Nanobody substitutions at the surface of a BrnT family toxin

The target is a bacterial toxin of the BrnT family. Its binding site brings together the N-terminal segment, a β-strand with the loop leading into it, and the C-terminal end of the chain. Every structure and effect described here is a computed prediction, and none rests on a binding measurement.

The target sequence is MIDLHRVEGFEWDPGNARKNEKHGVTQAEAEQIFVNEPLLLLADDKHSHREARFYALGKTNEERLLHISFTFRGNGTRIRIISARPMHRKERSIYEQKTP

The starting nanobody is QVQLVETGGGLVQAGGSLRLSCAASGNVGIIDAYGWYRQAPGKQRELVAAINSRGITRYADSVQGRFTISRDNAKNAVYLQMNSLTPEDTAVYFCNALIIVDLALGIRVLYWGQGTQVTVSS

This is the structural model for those sequences.
């Protein structure tokens, strides 16, 4: 279940910071989509129960369209971004269709 | 397209009460959860209260016992009753709503209101 109302901030470490650098997405850009609208969210229930994963489609302050894979940490109080990258064409179509 | 509009803000003396309303309009569908947030000048936006589709509520510690969140599903609205207000409650108050836009795919969209000012004078 997606519960954004517990979130107080983000969790960054060298692992997720380096991973997102290769897509040309800064930490600031990745955080921006969670405070901008529209923000489209999907739970990934097909994967391991070890750690629930989620997908977000959203935009930065400069209107850059991002796809973000993330999980919750700290009993839901922090978002840990697993990967952040520009949306693919299919994802842009879904985003525009569902947030007209 | 969904729009959220807050009303009910204003100036009130310490110890007073206000009731905020937030109404969703447009192609709303099913609203999974509402939240009320506030942001004072120079501070980060913080959660004040939230309510989900089953009526389960959550409150920030600083407002517990003074504020009550409720929702009216027929009107697509959420309310925040604020009692025993203090100057530290002064902030812009925002609502948000998590809306299910595709039930089969489980897709949700988060929308925010533009905010309403609450000012509590001593």
């Amino acid at each position: 279940m997606i519960d954004l109302h517990r979130v107080e901030g983000f969790e960054w470490d060298p692992g997720n910071a380096r991973k997102n650098e290769k897509h040309g997405v800064t930490q600031a850009e990745a955080e921006q989509i969670f405070v901008n609208e529209p923000l489209l969210l999907l739970a990934d229930d097909k994967h391991s129960h070890r750690e629930a994963r989620f997908y977000a489609l959203g935009k930065t302050n400069e209107e850059r369209l991002l796809h973000i894979s993330f999980t919750f940490r700290g009993n839901g109080t922090r978002i840990r971004i697993i990967s952040a990258r520009p949306m693919h064409r299919k994802e842009r179509s879904i985003y525009e269709q569902k947030t007209p | 397209q969904v729009q959220l509009v807050e009303t009910g803000g204003g100036l009130v003396q310490a110890g007073g009460s206000l009731r905020l309303s937030c109404a969703a309009s447009g192609n709303v569908g099913i609203i999974d959860a509402y939240g009320w947030y506030r942001q004072a000048p120079g501070k980060q936006r913080e959660l004040v209260a939230a309510i989900n589709s089953r009526g389960i509520t959550r409150y920030a510690d600083s407002v517990q016992g003074r504020f009550t969140i409720s929702r009216d599903n027929a009107k697509n609205a959420v309310y925040l009753q604020m009692n025993s207000l203090t100057p530290e409650d002064t902030a812009v108050y925002f609502c948000n709503a998590l809306i299910i836009v595709d039930l089969a795919l489980g897709i949700r969209v988060l929308y925010w209101g533009q905010g309403t000012q609450v000012t509590v004078s001593s």

Numbering runs sequentially along each chain and follows no antibody scheme. In the starting model, the binder's Gly35, Tyr37, Leu47, Ala50 and Asn96 surround target His5, while its Arg58 forms a salt bridge with target Asp3. In CDR3, the backbones of Arg108 and Leu110 hydrogen-bond to target Leu41 and Leu39, as paired strands do, and Asp102 forms a salt bridge with target Lys98. Each trial makes substitutions in the parent sequence, the best binder up to that point.

In the first trial, Tyr34His with Gly55Leu is predicted to help binding. Position 34 in CDR1 only grazes target His5 with either ring, and position 55 in CDR2 has no lasting target contact before or after. The contacts do not explain the gain. Both substitutions enter the parent sequence.

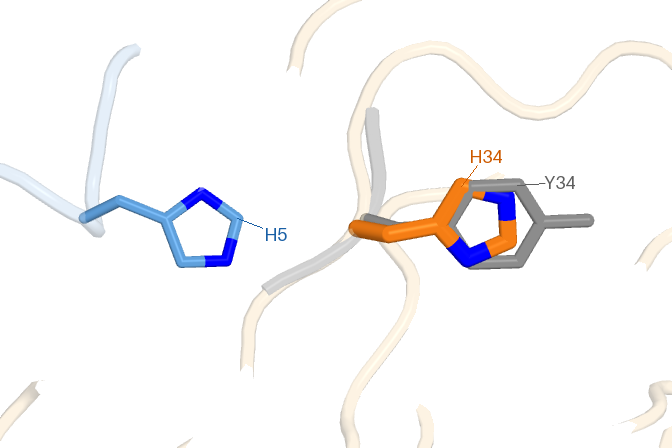
Tyr34His beside target His5, with the old side chain in gray, the new one in orange and the target in blue. Here and below, any dashes link polar atoms that lie close in one sampled model; the discussion ignores those that don't recur across predictions.

Arg58Tyr with Tyr111Val sharply lowers predicted affinity. In the parent, Arg58 of CDR2 pairs with target Asp3 and lies against Arg6 despite their like charges, while Tyr111 of CDR3 merely brushes target Glu37. Tyrosine cannot supply the positive charge, but the variant has no reliable modelled pose in which to test that explanation.

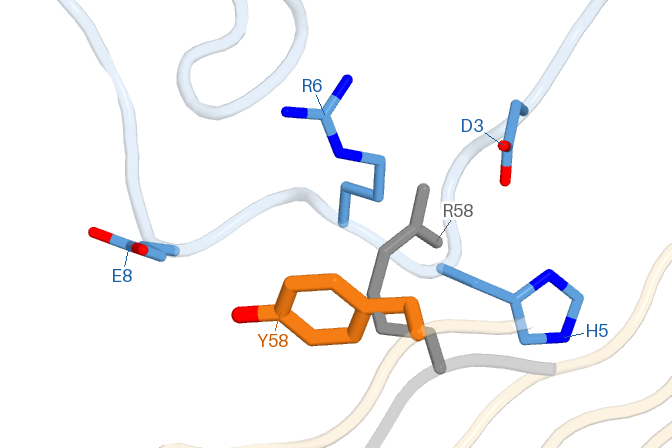
Arg58Tyr with target Asp3, His5, Arg6 and Glu8.

The variant carrying Arg58Glu and Val109Trp is expected to perform far worse than the parent, and its placement is uncertain. Glutamate would bring a negative charge toward target Asp3, and tryptophan would need much more room than Val109 occupies against target Leu40 and Thr99. Either could be responsible.

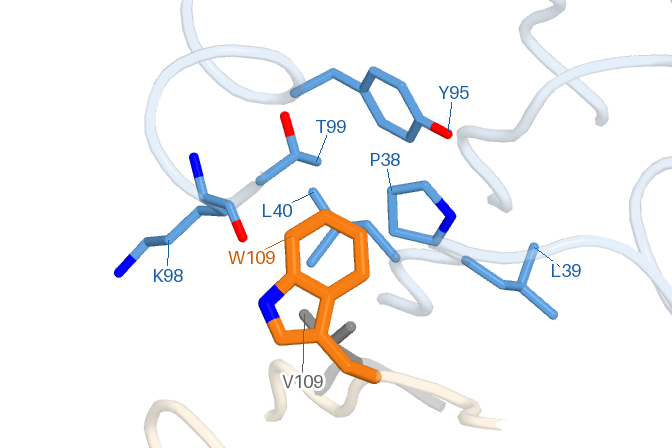
Val109Trp with target Pro38, Leu39, Leu40, Tyr95, Lys98 and Thr99.

With Asp102Glu and Leu110Val, predicted binding deteriorates. Glu102 keeps the salt bridge to target Lys98, and Val110 keeps the backbone bond and side-chain contact with target Leu39 while also touching Leu41. With these contacts intact, the cause of the loss is unclear.

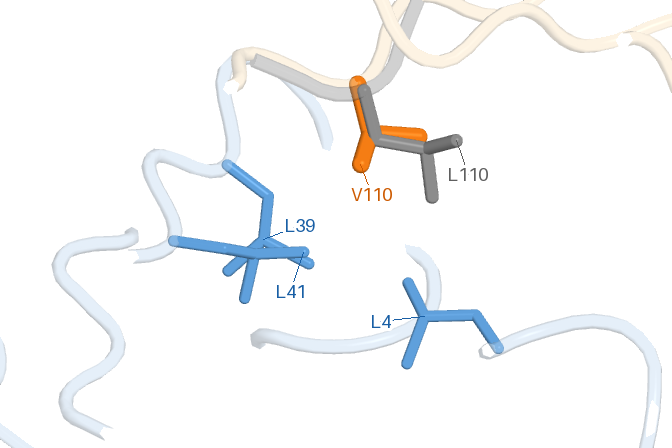
Leu110Val with target Leu4, Leu39 and Leu41.

Gly106Ser with Tyr111Lys is roughly binding-neutral in the prediction. Serine, like glycine, only skims the target strand, while Lys111 turns a marginal contact with target Glu37 into a salt bridge. The binder's Val101 and Val109 meanwhile trade target Lys98 and Thr99 for Pro100. The new charge pair brings no net advantage here, and the parent is retained.

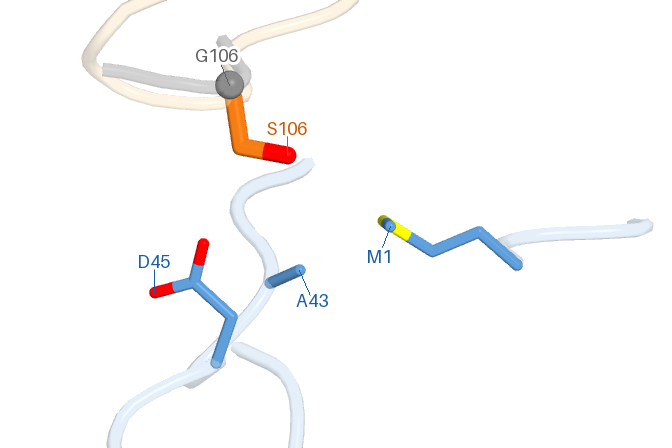
Gly106Ser with target Met1, Ala43 and Asp45.

Arg58Ser together with Leu110Phe greatly reduces expected affinity and leaves no dependable pose. Serine lacks the reach and charge that Arg58 offers target Asp3, and phenylalanine adds a rigid ring where Leu110 meets target Leu39. Their effects cannot be separated.

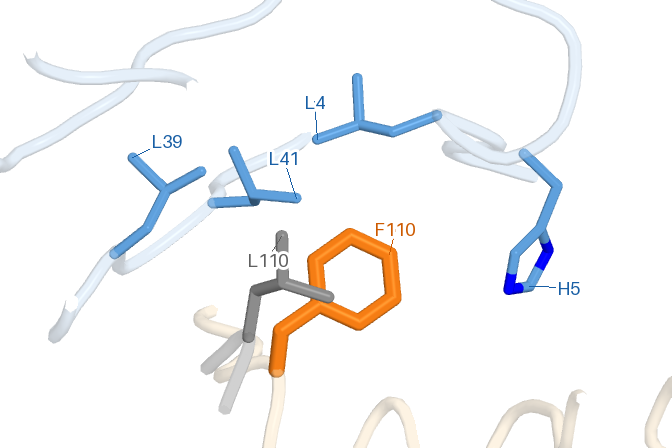
Leu110Phe with target Leu4, His5, Leu39 and Leu41.

The Asn96Glu and Leu98Met variant is predicted to perform on par with the parent and is not carried forward. Glu96 preserves the hydrogen bond to target His5, and Met98 rests on target Leu41, which leucine hardly reached. The binder's Gly35 loses its bond to His5, and Arg58 its bridge to Asp3. That bridge therefore seems dispensable, at least when other contacts are gained.

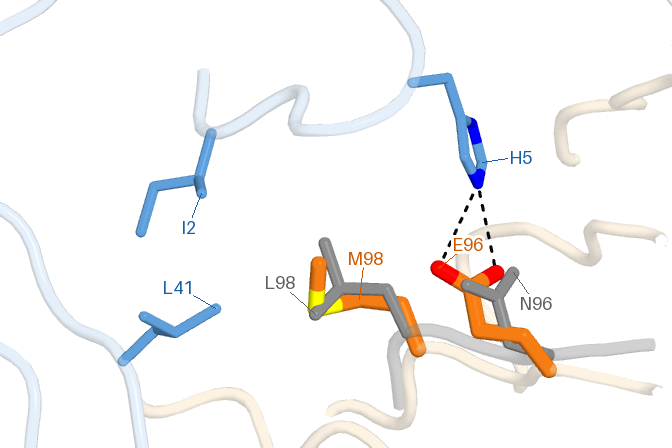
Leu98Met and Asn96Glu with target Ile2, His5 and Leu41.

On introducing Arg58Lys and Ile107Thr, modelled binding deteriorates severely, with no trustworthy pose. Lysine keeps the charge but lacks arginine's flat guanidinium group. Threonine puts a hydroxyl where Ile107 lies against target Leu40, Leu42 and Lys98, a largely nonpolar patch that probably suits it poorly.

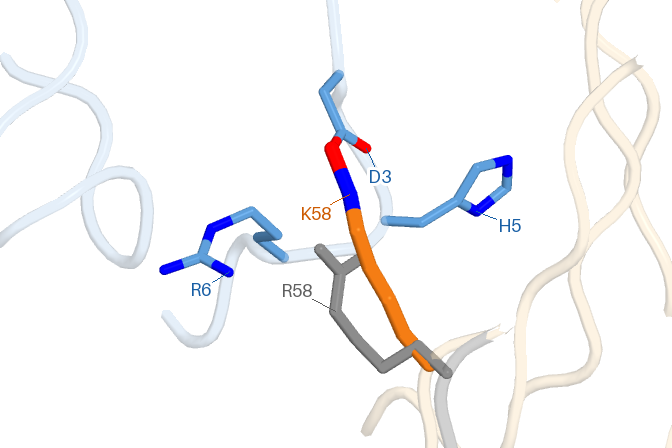
Arg58Lys with target Asp3, His5 and Arg6.

Ala33Ser with His34Asn is predicted to help this binder. Ser33 hydrogen-bonds to target His5, which alanine scarcely touched, while position 34 stays peripheral. The binder's Tyr37 also gains a bond to His5, and Gly35 and Asn96 lose theirs. The histidine thus changes partners, and the benefit cannot be assigned to either substitution. Both join the parent sequence.

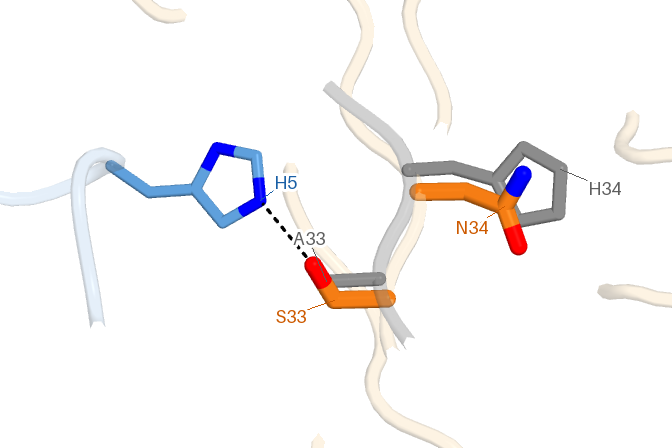
Ala33Ser and His34Asn beside target His5.

The effect of Gly106Leu with Ile107Met is to lower predicted affinity. Leu106 makes little contact with the target. Met107 retains target Leu42 and Lys98 but exchanges Leu40 for Ile94. Branched isoleucine may fit this patch better, or the CDR3 loop may miss the flexibility of glycine.

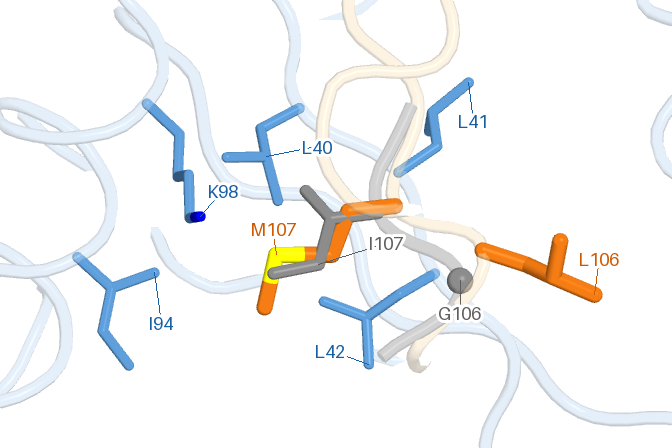
Ile107Met and Gly106Leu with target Leu40, Leu41, Leu42, Ile94 and Lys98.

The Ile107Val and Val109Tyr variant is expected to perform much worse than the parent, and it cannot be placed reliably. Valine shortens the side chain covering target Leu40 and Leu42, while tyrosine enlarges the one beside target Thr99. Taken with the earlier tryptophan, this suggests limited room at position 109, though neither ring is tested alone.

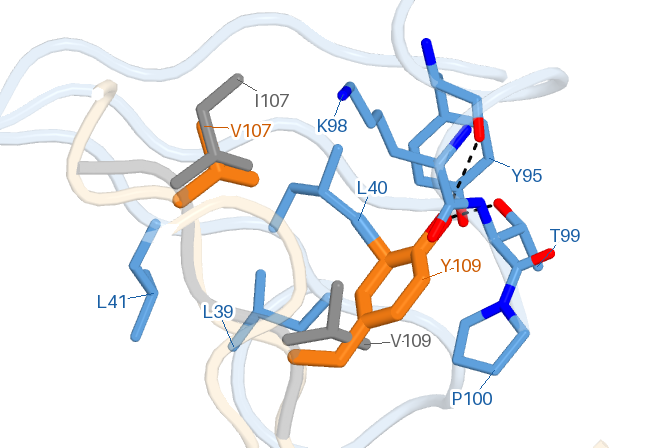
Val109Tyr and Ile107Val with target Leu39, Leu40, Leu41, Tyr95, Lys98, Thr99 and Pro100.

With Ser33Ala and Arg108Gln, predicted binding improves. Gln108 keeps the backbone pairing with target Leu41, and it also lies against target Met1 and Ile2 and hydrogen-bonds to the Ile2 backbone. A shorter, neutral amide plausibly suits this spot near the N-terminus better than arginine. Restoring Ala33 removes the serine's bond to His5, and the bonds from Gly35 and Asn96 return, so the serine is evidently not essential. This variant becomes the parent sequence.

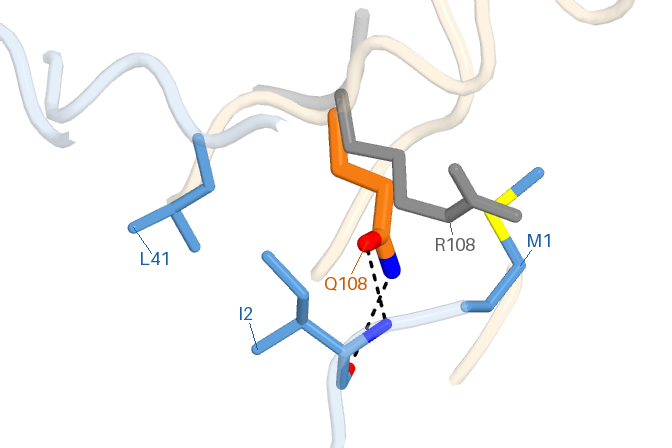
Arg108Gln with target Met1, Ile2 and Leu41.

Asp102Ser with Tyr111Phe is predicted to hinder binding greatly. Serine gives up the salt bridge to target Lys98. In this parent Tyr111 rests on target Pro38, a contact that phenylalanine does not keep and that the binder's Val109 also loses. Both the missing charge and the missing hydroxyl may contribute.

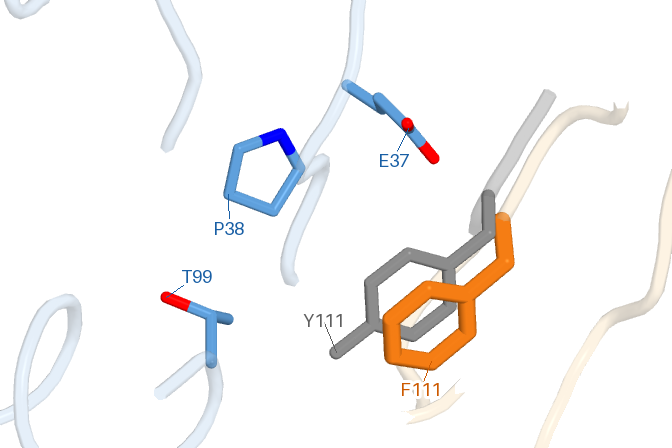
Tyr111Phe with target Glu37, Pro38 and Thr99.

Arg58Lys with Tyr111Arg brings a steep fall in expected affinity. Lys58 still touches target Arg6, while Arg111 leaves target Pro38 for a salt bridge with Glu37. The binder's Val109 also loses Pro38 and Thr99. As with lysine at 111, pairing with Glu37 comes with no overall gain, although the change at 58 may account for the drop.

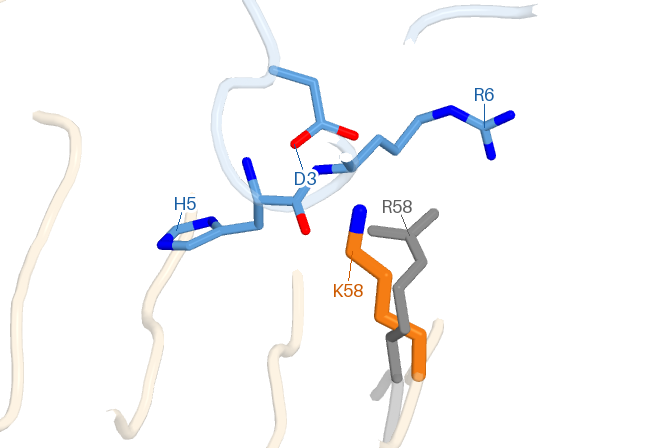
Arg58Lys shown among target Asp3, His5 and Arg6.

The Asn34Ile and Tyr111Asn variant performs far worse than the parent in the prediction. Position 34 remains at the fringe of target His5, and Asn111 only brushes target Glu37. Both 111 and Val109 again lose Pro38. The recurrence suggests that tyrosine helps seat this part of CDR3 in the present parent, even though an earlier parent tolerated lysine.

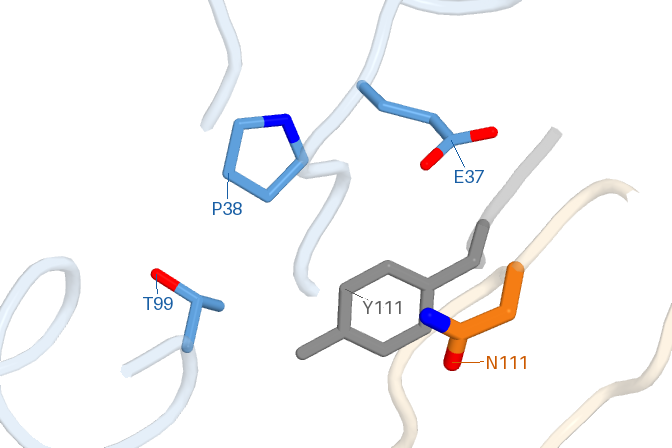
Tyr111Asn with target Glu37, Pro38 and Thr99.

Given Ala33Tyr and Val101Glu, computed binding deteriorates sharply and the pose becomes uncertain. The original residues make only glancing contact with target His5 and Lys98, respectively. Tyrosine may crowd a position that accepts alanine and serine, and any attraction between glutamate and Lys98 does not offset the loss.

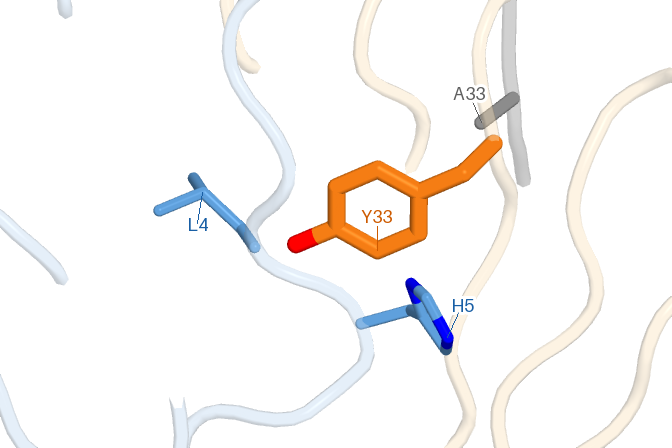
Ala33Tyr with target Leu4 and His5.

Gly35Asp with Leu98Phe is expected to hinder binding severely, and no credible pose emerges. Gly35 bonds to target His5 through its backbone, and Leu98 lies against target Leu4 and His5. A new side chain at 35 and a rigid ring at 98, where flexible methionine was tolerated, could each crowd the histidine's pocket.

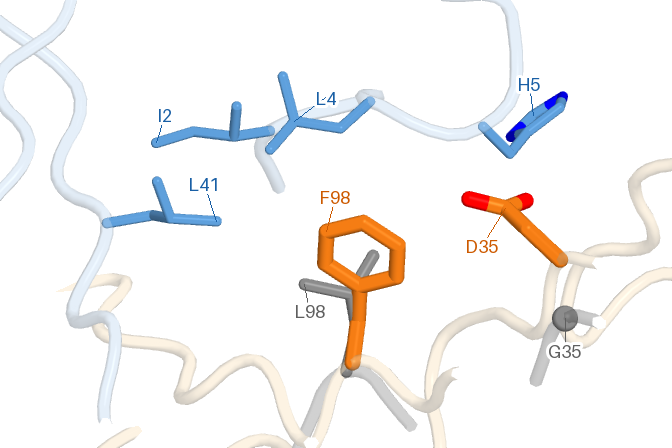
Leu98Phe and Gly35Asp with target Ile2, Leu4, His5 and Leu41.

Gly106Gln with Leu110Arg lowers predicted affinity by a wide margin. Gln106 stays at the edge of the interface. Arg110 retains its contacts with target Leu39 and adds a hydrogen bond to the backbone of target Phe34, but the binder's Gly35 and Asn96 lose His5, and Leu98 loses Leu4. A charge among the target's leucines may be costly, and the parent stands.

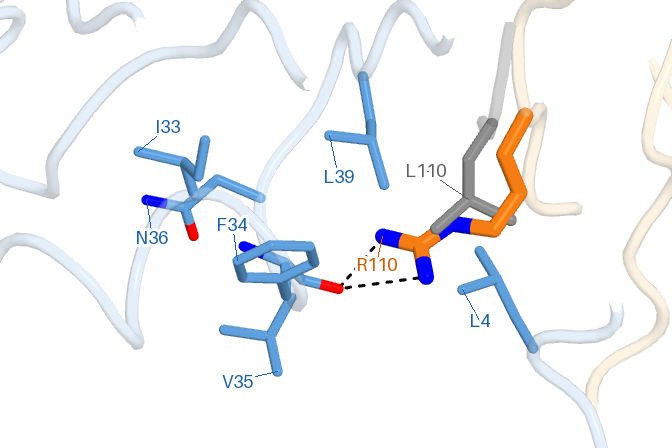
Leu110Arg with target Leu4, Ile33, Phe34, Val35, Asn36 and Leu39.

The best design is the variant made with Ser33Ala and Arg108Gln. It differs from the start by Tyr34Asn, Gly55Leu and Arg108Gln, and it is predicted to bind far better, with a confidently modelled interface.

Its sequence is QVQLVETGGGLVQAGGSLRLSCAASGNVGIIDANGWYRQAPGKQRELVAAINSRLITRYADSVQGRFTISRDNAKNAVYLQMNSLTPEDTAVYFCNALIIVDLALGIQVLYWGQGTQVTVSS

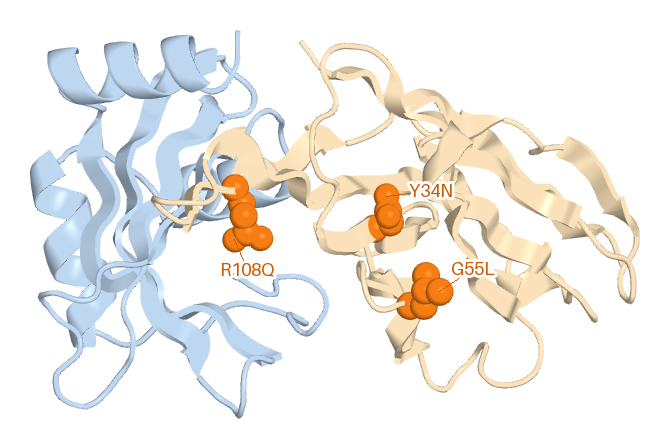
The final complex, with the target in pale blue, the binder in pale orange and the side chains that differ from the start as orange spheres.

Because the substitutions come in pairs, preferences at single positions are inferences. The predictions favor a binder that encloses target His5 with Gly35, Tyr37, Leu47, Ala50, Asn96 and Leu98, with a small residue at 33 and no added bulk in the pocket. They also favor CDR3 backbone pairing with target Leu39 and Leu41, supported by aliphatic Ile107, Val109 and Leu110 and by a neutral Gln108 that reaches target Met1 and Ile2. Around this core, they favor Asp102 opposite target Lys98, Tyr111 against Pro38 and Arg58 beside Arg6. Every variant lacking that arginine fares far worse, even though its bridge to Asp3 is absent from the final model. Asn34 and Leu55 accompany predicted gains without a clear contact role. The predictions argue against aromatic rings at 33, 98, 109 and 110, polar replacements at 107 and 110, and giving up nonpolar contacts for a salt bridge to target Glu37.